Tuning a minibinder against single-stranded DNA-binding protein

The target is single-stranded DNA-binding protein: MNALKNKVQLIGNLGQDPEIVNMDNGNKLAKFSIATTETYKNAQGERVDDTQWHNVVAWGKTAEIVENYLTKGKQVAVEGKLTHRSYETKEGEKRYITEVRCNELLMLGK

The starting design is a helical minibinder of 82 residues: GRDELESMLRSYRRYARAGDARKALFIAQVFVNEVRDLEAEDIRAVRRALKELLDAGIVQPPSAGHFREAYRRLSLREELRQ

Co-folded model of the target and the binder:
């Protein structure tokens, strides 16, 4: 039950090469986005694609895998949790951000 | 944890001084997320380290918004522990 409280599983393709940050303590951060595409038929029988973009952040060993093996277009499966945050801009506007904190990553061969 | 968050603040300073605004911003964004899971015993230390970074005057927009939100969150948690 605890794992089901906040669990995300996505399969998709990288939109661009990942961003990598090396920390002072030797740890790594990686950021990438993946596209998930759903194809369905509309009422007229036409195929329609619905593509959604998801920001993913990875740490440590997972980030090393991202750095070493993931490039634009690669297909991956990601398991992790949703994170939501807000912040206030200098002008006083509140902004909201949703990202997936990657726990497991599996390359799917493309 | 505390060690990772403090390392993020040091790494932010390094990338900001090097002019790498993209990597600096990425650190600020991750920092805001990671303070959520910070253990109660480490709140005061991390909040102090973050205040020192903000007071140094090196934090650029839009990173400042992320760090101010993290500071607000840590300050609230510290207040509620009493």
């Amino acid at each position: 039950m605890n794992a089901l409280k906040n669990k995300v599983q996505l399969i998709g393709n990288l939109g661009q090469d990942p961003e990598i940050v090396n920390m002072d303590n030797g740890n790594k951060l990686a950021k990438f986005s993946i596209a998930t595409t759903e194809t369905y038929k509309n009422a007229q029988g036409e195929r329609v694609d619905d593509t959604q973009w998801h920001n993913v952040v990875a740490w440590g060993k997972t980030a090393e895998i991202v750095e070493n093996y993931l490039t634009k277009g690669k297909q991956v499966a990601v398991e992790g949790k949703l994170t939501h945050r807000s912040y206030e801009t200098k002008e006083g506007e509140k902004r909201y951000i949703t990202e997936v904190r990657c726990n497991e990553l599996l390359m799917l061969g493309k | 944890g505390r060690d990772e968050l403090e390392s993020m603040l040091r790494s932010y300073r390094r990338y900001a001084r090097a002019g790498d605004a993209r990597k600096a911003l990425f650190i600020a964004q991750v920092f805001v997320n990671e303070v959520r899971d910070l253990e109660a015993e480490d709140i005061r230390a991390v909040r102090r380290a973050l205040k020192e970074l903000l007071d140094a005057g090196i934090v650029q927009p839009p990173s400042a918004g992320h760090f101010r939100e993290a500071y607000r969150r840590l300050s609230l948690r510290e207040e509620l522990r009493q």

The site lies mostly on the target's beta strands. The binder's first helix sits beside target residues Val21 to Asn27, which include a loop at Asp24 and Asn25. Its second helix crosses a hydrophobic patch of target Val21, Leu29, Val57 and Trp59 and reaches a charged area around target Lys31, Arg85, Glu99 and Arg101. Its fourth helix touches target Tyr87.

Every structure and change in binding described here is predicted, and none is measured. Each trial makes one or two mutations in the running best, initially the starting design, and mutated residues always belong to the binder.

Trial 1. With Tyr15 to Phe, the predicted interaction with the target suffers. Both rings rest on target Val21, but Phe lacks the hydroxyl that hydrogen bonds to the backbone of target Asn22. Binder Lys23 also loses its bond to the backbone of target Ile20, so the hydroxyl probably helps hold the binder along this strand.

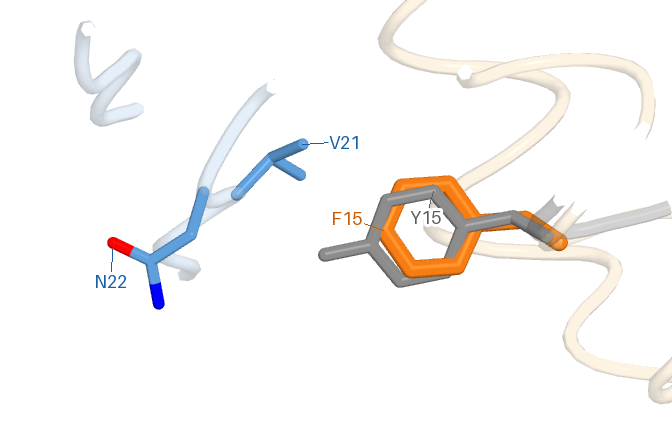
Tyr15 to Phe, with the old side chain in gray, the new one in orange, and target Val21 and Asn22 in blue. The close-ups each come from a single predicted structure, whose polar contacts are dashed; only those that persist from model to model count as bonds in the text.

Trial 2. The variant with Glu34 to Ser and Arg68 to Tyr is predicted to perform far worse than the running best. Glu34 lies against target Trp59, hydrogen bonds to it and forms a salt bridge with target Arg101, whereas Arg68 only grazes target Glu88. The variant cannot be placed reliably on the target. Losing the long, acidic Glu34 is the likelier cause, though the two mutations are not separated.

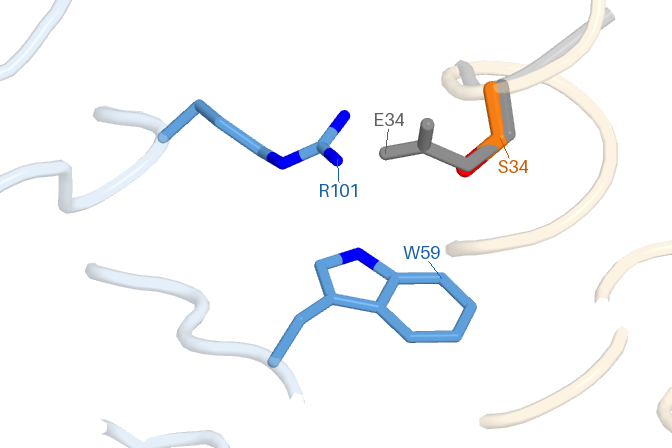
Glu34 to Ser, beside target Trp59 and Arg101.

Trial 3. With Lys23 to His and Glu34 to Asp, computed binding is severely impaired. Lys23 normally touches target Val21 and bonds to the backbone of target Ile20. His may be unable to reach that far, and Asp keeps the charge of Glu34 on a shorter arm. No dependable complex emerges, so either mutation or both could be responsible.

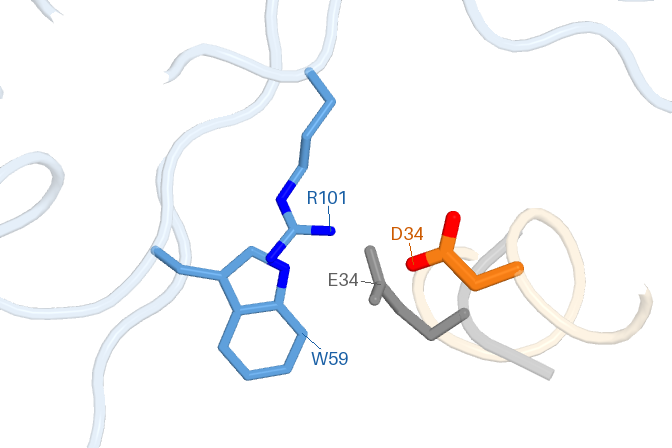
Glu34 to Asp, overlaid on the earlier design's pose, with target Trp59 and Arg101.

Trial 4. The modeled complex suggests that Arg22 to Asn leaves binding about the same. Arg22 forms a salt bridge with target Glu19, which the shorter, neutral Asn hardly reaches, and a few contacts elsewhere also drop away. The bridge appears to be worth little, as is common for charge pairs exposed to water. The mutation is not kept.

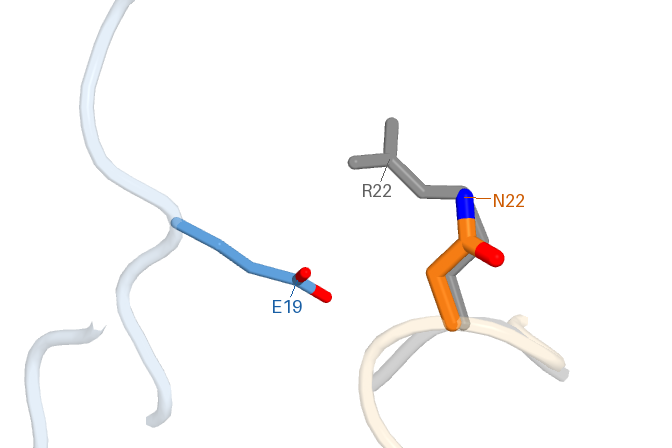
Arg22 to Asn, next to target Glu19.

Trial 5. Bearing Asn33 to Glu and Arg36 to Val, the binder is predicted to bind with roughly unchanged strength. Asn33 hydrogen bonds to target Thr83 and Glu99. Glu keeps the Thr83 bond and adds a salt bridge to target Arg85, but puts its negative charge near Glu99, while Val gives up Arg36's bond to the backbone of target His84. Gains and losses may cancel, and neither mutation is kept.

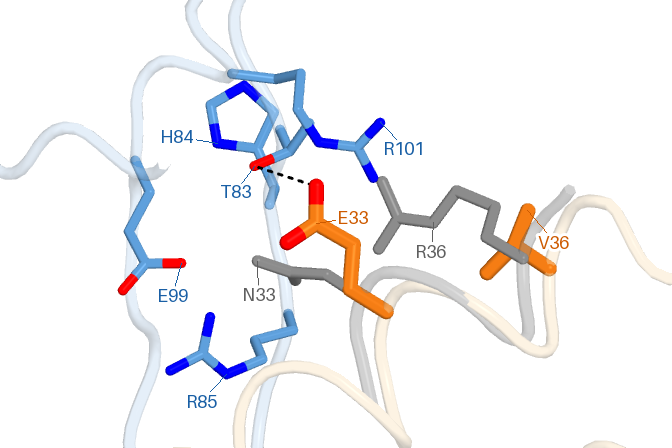
Asn33 to Glu and Arg36 to Val, with target Thr83, His84, Arg85, Glu99 and Arg101.

Trial 6. One would expect the Ser7 to Phe variant to bind far more weakly than the running best. The small Ser sits against target Asn25 and hydrogen bonds to its backbone. Phe cannot make that bond and probably crowds the loop, although the variant has no trustworthy bound structure to confirm this.

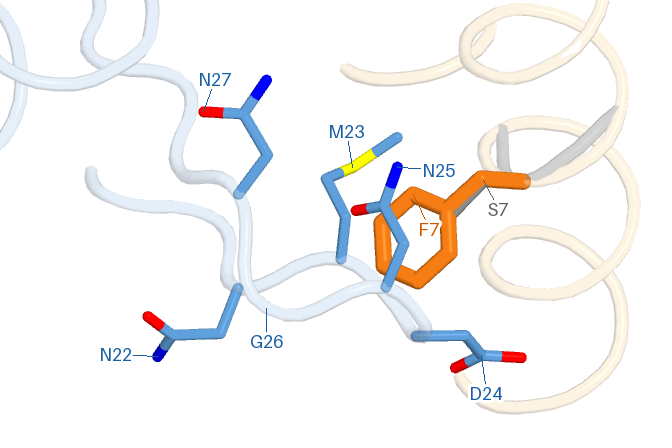
Ser7 to Phe, overlaid on the earlier design's pose, with target residues Asn22 through Asn27.

Trial 7. With Met8 to Leu and Asn33 to Asp, the predicted interaction benefits. Leu packs against target Met23 and Trp59, as Met does. Asp trades the hydrogen bonds of Asn33 for a salt bridge to target Arg85, despite lying near target Glu99, and binder Gln29 gains a hydrogen bond to Arg85 too. The new charge pair, the less flexible Leu or both may explain the gain. Both mutations enter the running best.

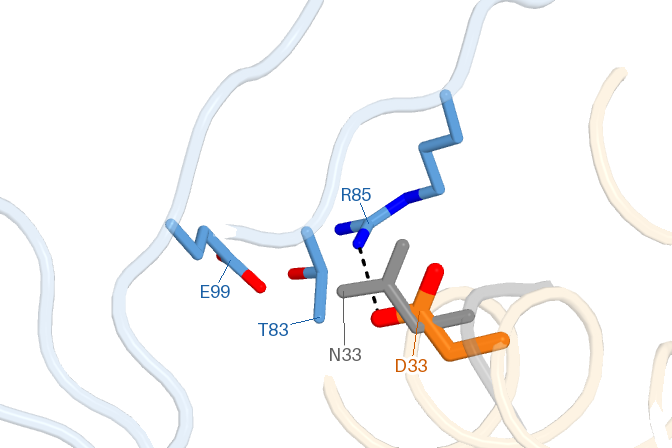
Asn33 to Asp, among target Thr83, Arg85 and Glu99.

Trial 8. The Phe26 to Leu variant is predicted to perform worse than the running best. The Phe ring spreads across target Val21, Leu29, Ala30, Lys31 and Val57, while Leu reaches only Leu29 and Lys31. Being hydrophobic is apparently not enough here: the side chain also needs the breadth to cover the patch.

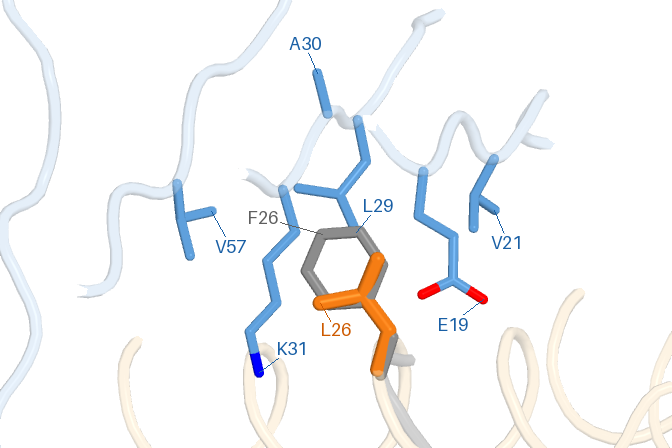
Phe26 to Leu, with target Glu19, Val21, Leu29, Ala30, Lys31 and Val57.

Trial 9. With Ser7 to Ala and Phe26 to Leu, computed binding is impaired. Ala still touches target Asn25 but has no hydroxyl for the backbone bond, and Leu again covers only part of the patch. Since Phe26 to Leu is already a setback alone, this says little about Ala, except that it does not rescue the variant.

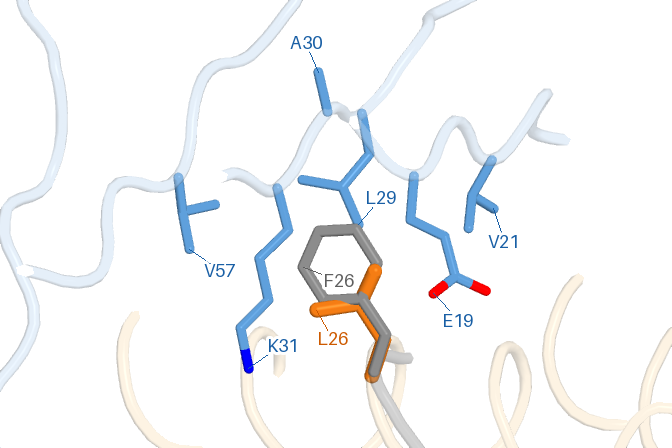
Phe26 to Leu, facing target Val21, Leu29, Ala30, Lys31 and Val57.

Trial 10. The modeled complex suggests that Leu8 to Phe loosens binding. The ring stays on target Met23 but meets target Leu29 in place of Trp59. Binder Val30 also comes off Trp59, and binder Lys23 loses its backbone bond to target Ile20. A few new contacts form elsewhere, but the extra bulk seems to unsettle the surrounding fit.

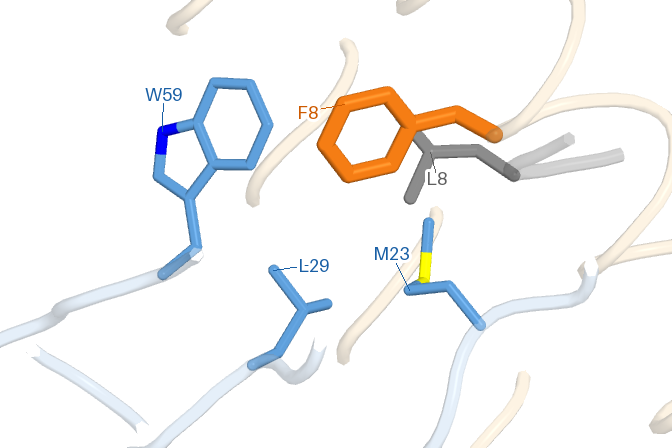
Leu8 to Phe, with target Met23, Leu29 and Trp59.

Trial 11. Bearing Asp33 to Ser and Glu34 to Asp, the binder is predicted to bind less strongly. Ser loses the salt bridge to target Arg85 and only brushes the surface. Asp34 still pairs with target Arg101 but no longer lies against target Trp59. Either loss could matter, and the second shows how a glutamate can supply packing as well as charge.

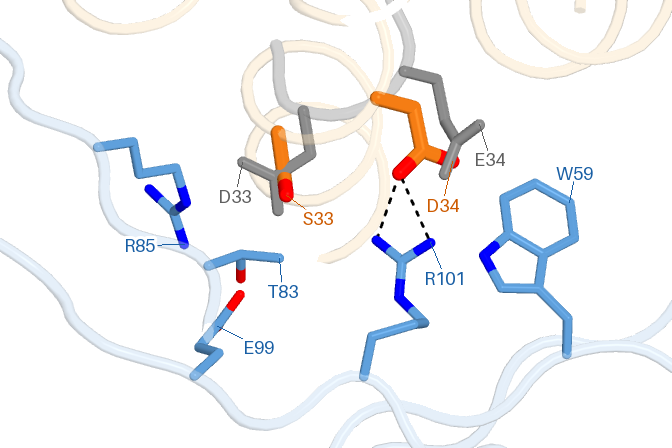
Asp33 to Ser and Glu34 to Asp, with target Trp59, Thr83, Arg85, Glu99 and Arg101.

Trial 12. One would expect the variant with Tyr15 to His and His66 to Trp to bind much more weakly. His is probably too short to reproduce the bond from Tyr15 to target Asn22, and Trp adds bulk where His66 meets target Tyr87. With no reliable placement of the variant, the blame cannot be divided.

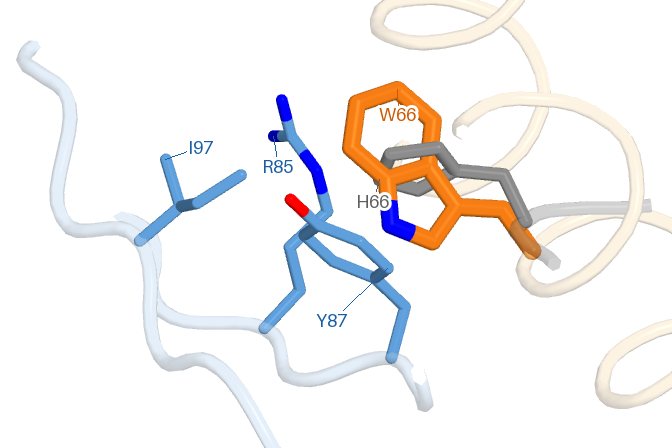
His66 to Trp, overlaid on the earlier design's pose, with target Arg85, Tyr87 and Ile97.

Trial 13. With Glu4 to Leu and Val30 to Trp, the predicted interaction suffers. Leu gains contact with target Met23 but forfeits hydrogen bonds to target Asn25 and Asn27. Trp keeps Val30's contacts with target Leu29 and Trp59 and adds Val57 and Arg101, yet binder Leu8 leaves Trp59, and binder Ser7 and Gln29 lose hydrogen bonds. The added hydrophobic contact apparently fails to repay what is displaced.

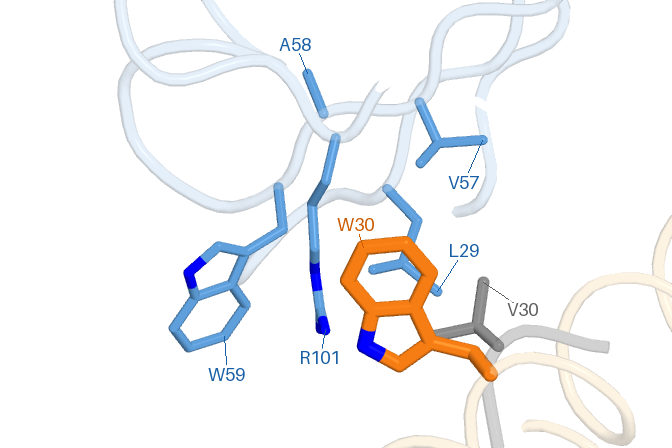
Val30 to Trp, with target Leu29, Val57, Ala58, Trp59 and Arg101.

Trial 14. The variant with Asp3 to His and Asp33 to Tyr is predicted to perform far worse than the running best. Asp3 scarcely meets target Asn25, while Asp33 pairs with target Arg85. A large, neutral ring in that charged area is the more plausible culprit, but the mutations come together and yield no convincing complex to inspect.

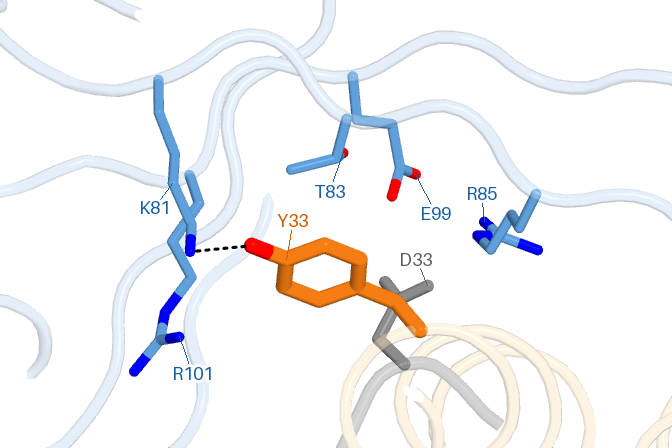
Asp33 to Tyr, with target Lys81, Thr83, Arg85, Glu99 and Arg101.

Trial 15. With Glu4 to Tyr and Tyr15 to Phe, computed binding is severely impaired. Where the variant sits is uncertain, but it lacks both the carboxylate that bonds to target Asn25 and Asn27 and the hydroxyl that bonds to target Asn22. Tyr15 to Phe alone costs less in trial 1, which suggests that Tyr4 adds to the damage, although that trial starts from a different design.

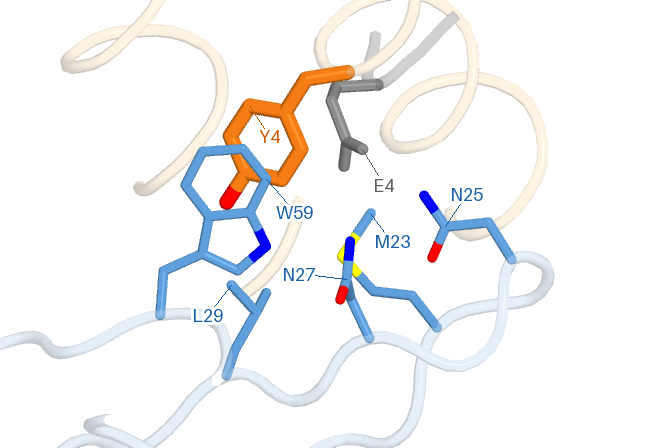
Glu4 to Tyr, with target Met23, Asn25, Asn27, Leu29 and Trp59.

Trial 16. The modeled complex suggests that Arg36 to Ala makes little difference to binding. Ala loses the hydrogen bond to the backbone of target His84 and makes no lasting contact of its own. As with Val in trial 5, that bond looks dispensable. The running best retains Arg36.

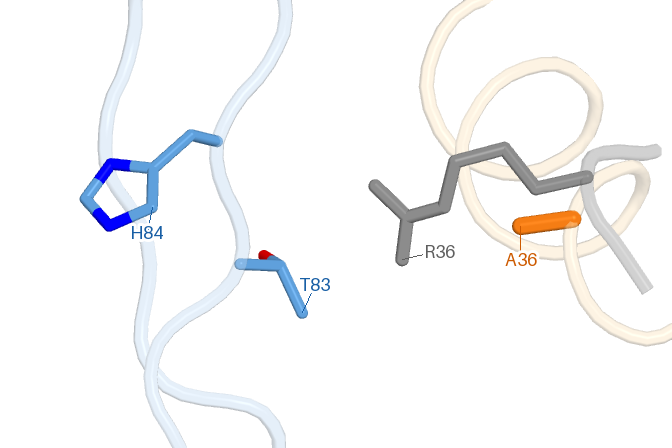
Arg36 to Ala, near target Thr83 and His84.

Trial 17. Bearing Val32 to Leu, the binder is predicted to bind more strongly. Both side chains lean on target Arg85, and binder Gln29, Asp33 and Arg36 actually lose interactions, so the contacts do not explain the gain. Leu may fit the arginine's hydrocarbon stem better, or help because it favors a helix more than Val does. The mutation is carried forward.

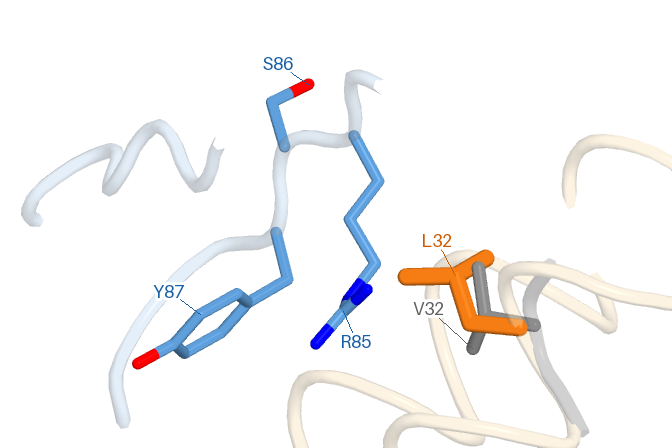
Val32 to Leu, with target Arg85, Ser86 and Tyr87.

Trial 18. One would expect the variant with Asp3 to Glu and Gln29 to Glu to bind more tightly than the running best. Position 3 only skims target Asn25 either way. Gln29 hydrogen bonds to target Lys31, whereas the similarly shaped Glu forms salt bridges with both Lys31 and target Arg85, though it lies near target Glu99. Binder Arg36 also regains its backbone bond. The bridges are the likeliest explanation, but Glu29 is not tested alone. Both mutations are kept.

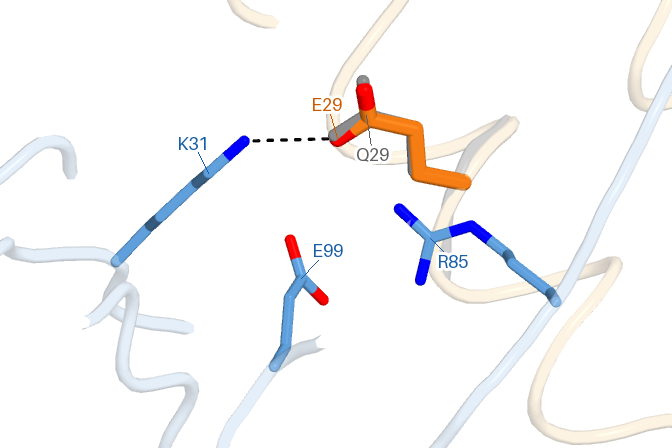
Gln29 to Glu, with target Lys31, Arg85 and Glu99.

The best design overall is the one from trial 18: GREELESLLRSYRRYARAGDARKALFIAEVFLDEVRDLEAEDIRAVRRALKELLDAGIVQPPSAGHFREAYRRLSLREELRQ

It carries Asp3 to Glu, Met8 to Leu, Gln29 to Glu, Val32 to Leu and Asn33 to Asp. Its interface is modeled with confidence, and it is predicted to bind far better than the starting design.

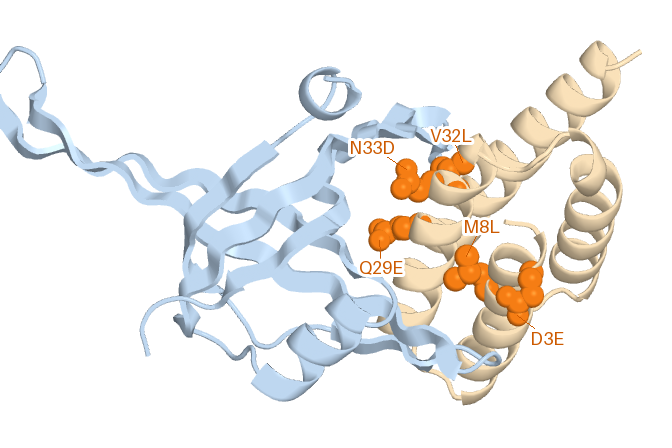
The final complex, with the target in pale blue, the binder in pale orange and the side chains that differ from the start as orange spheres.

What the predictions favor against this target begins with a well-fitted hydrophobic center. A broad aromatic ring at binder position 26 covers the patch around target Val21, Leu29 and Val57, flanked by more modest side chains, Leu at 8 and Val at 30. Around that center, the favored binder keeps polar groups with the reach to make specific bonds: Glu4 and a small Ser7 at the target's Asn25 loop, Tyr15 and Lys23 along the strand backbone, and Glu34 against target Trp59 and Arg101. Of these polar positions, only 7 and 15 are tested alone.

Each improving trial includes a mutation facing target Arg85, where the favored combination is Glu at binder position 29, Leu at 32 and Asp at 33. In the final model Glu29 holds the salt bridge and Asp33 simply rests on target Thr83, so negative charge in this area may matter more than any particular pairing. The binder's arginines at 22 and 36 appear replaceable.

The predictions argue against shrinking Phe26, removing the Tyr15 hydroxyl or putting a bulky ring at 7 or 8. On the weaker evidence of paired mutations, they also discourage shortening Glu34 and placing large aromatics at 4, 30 or 33.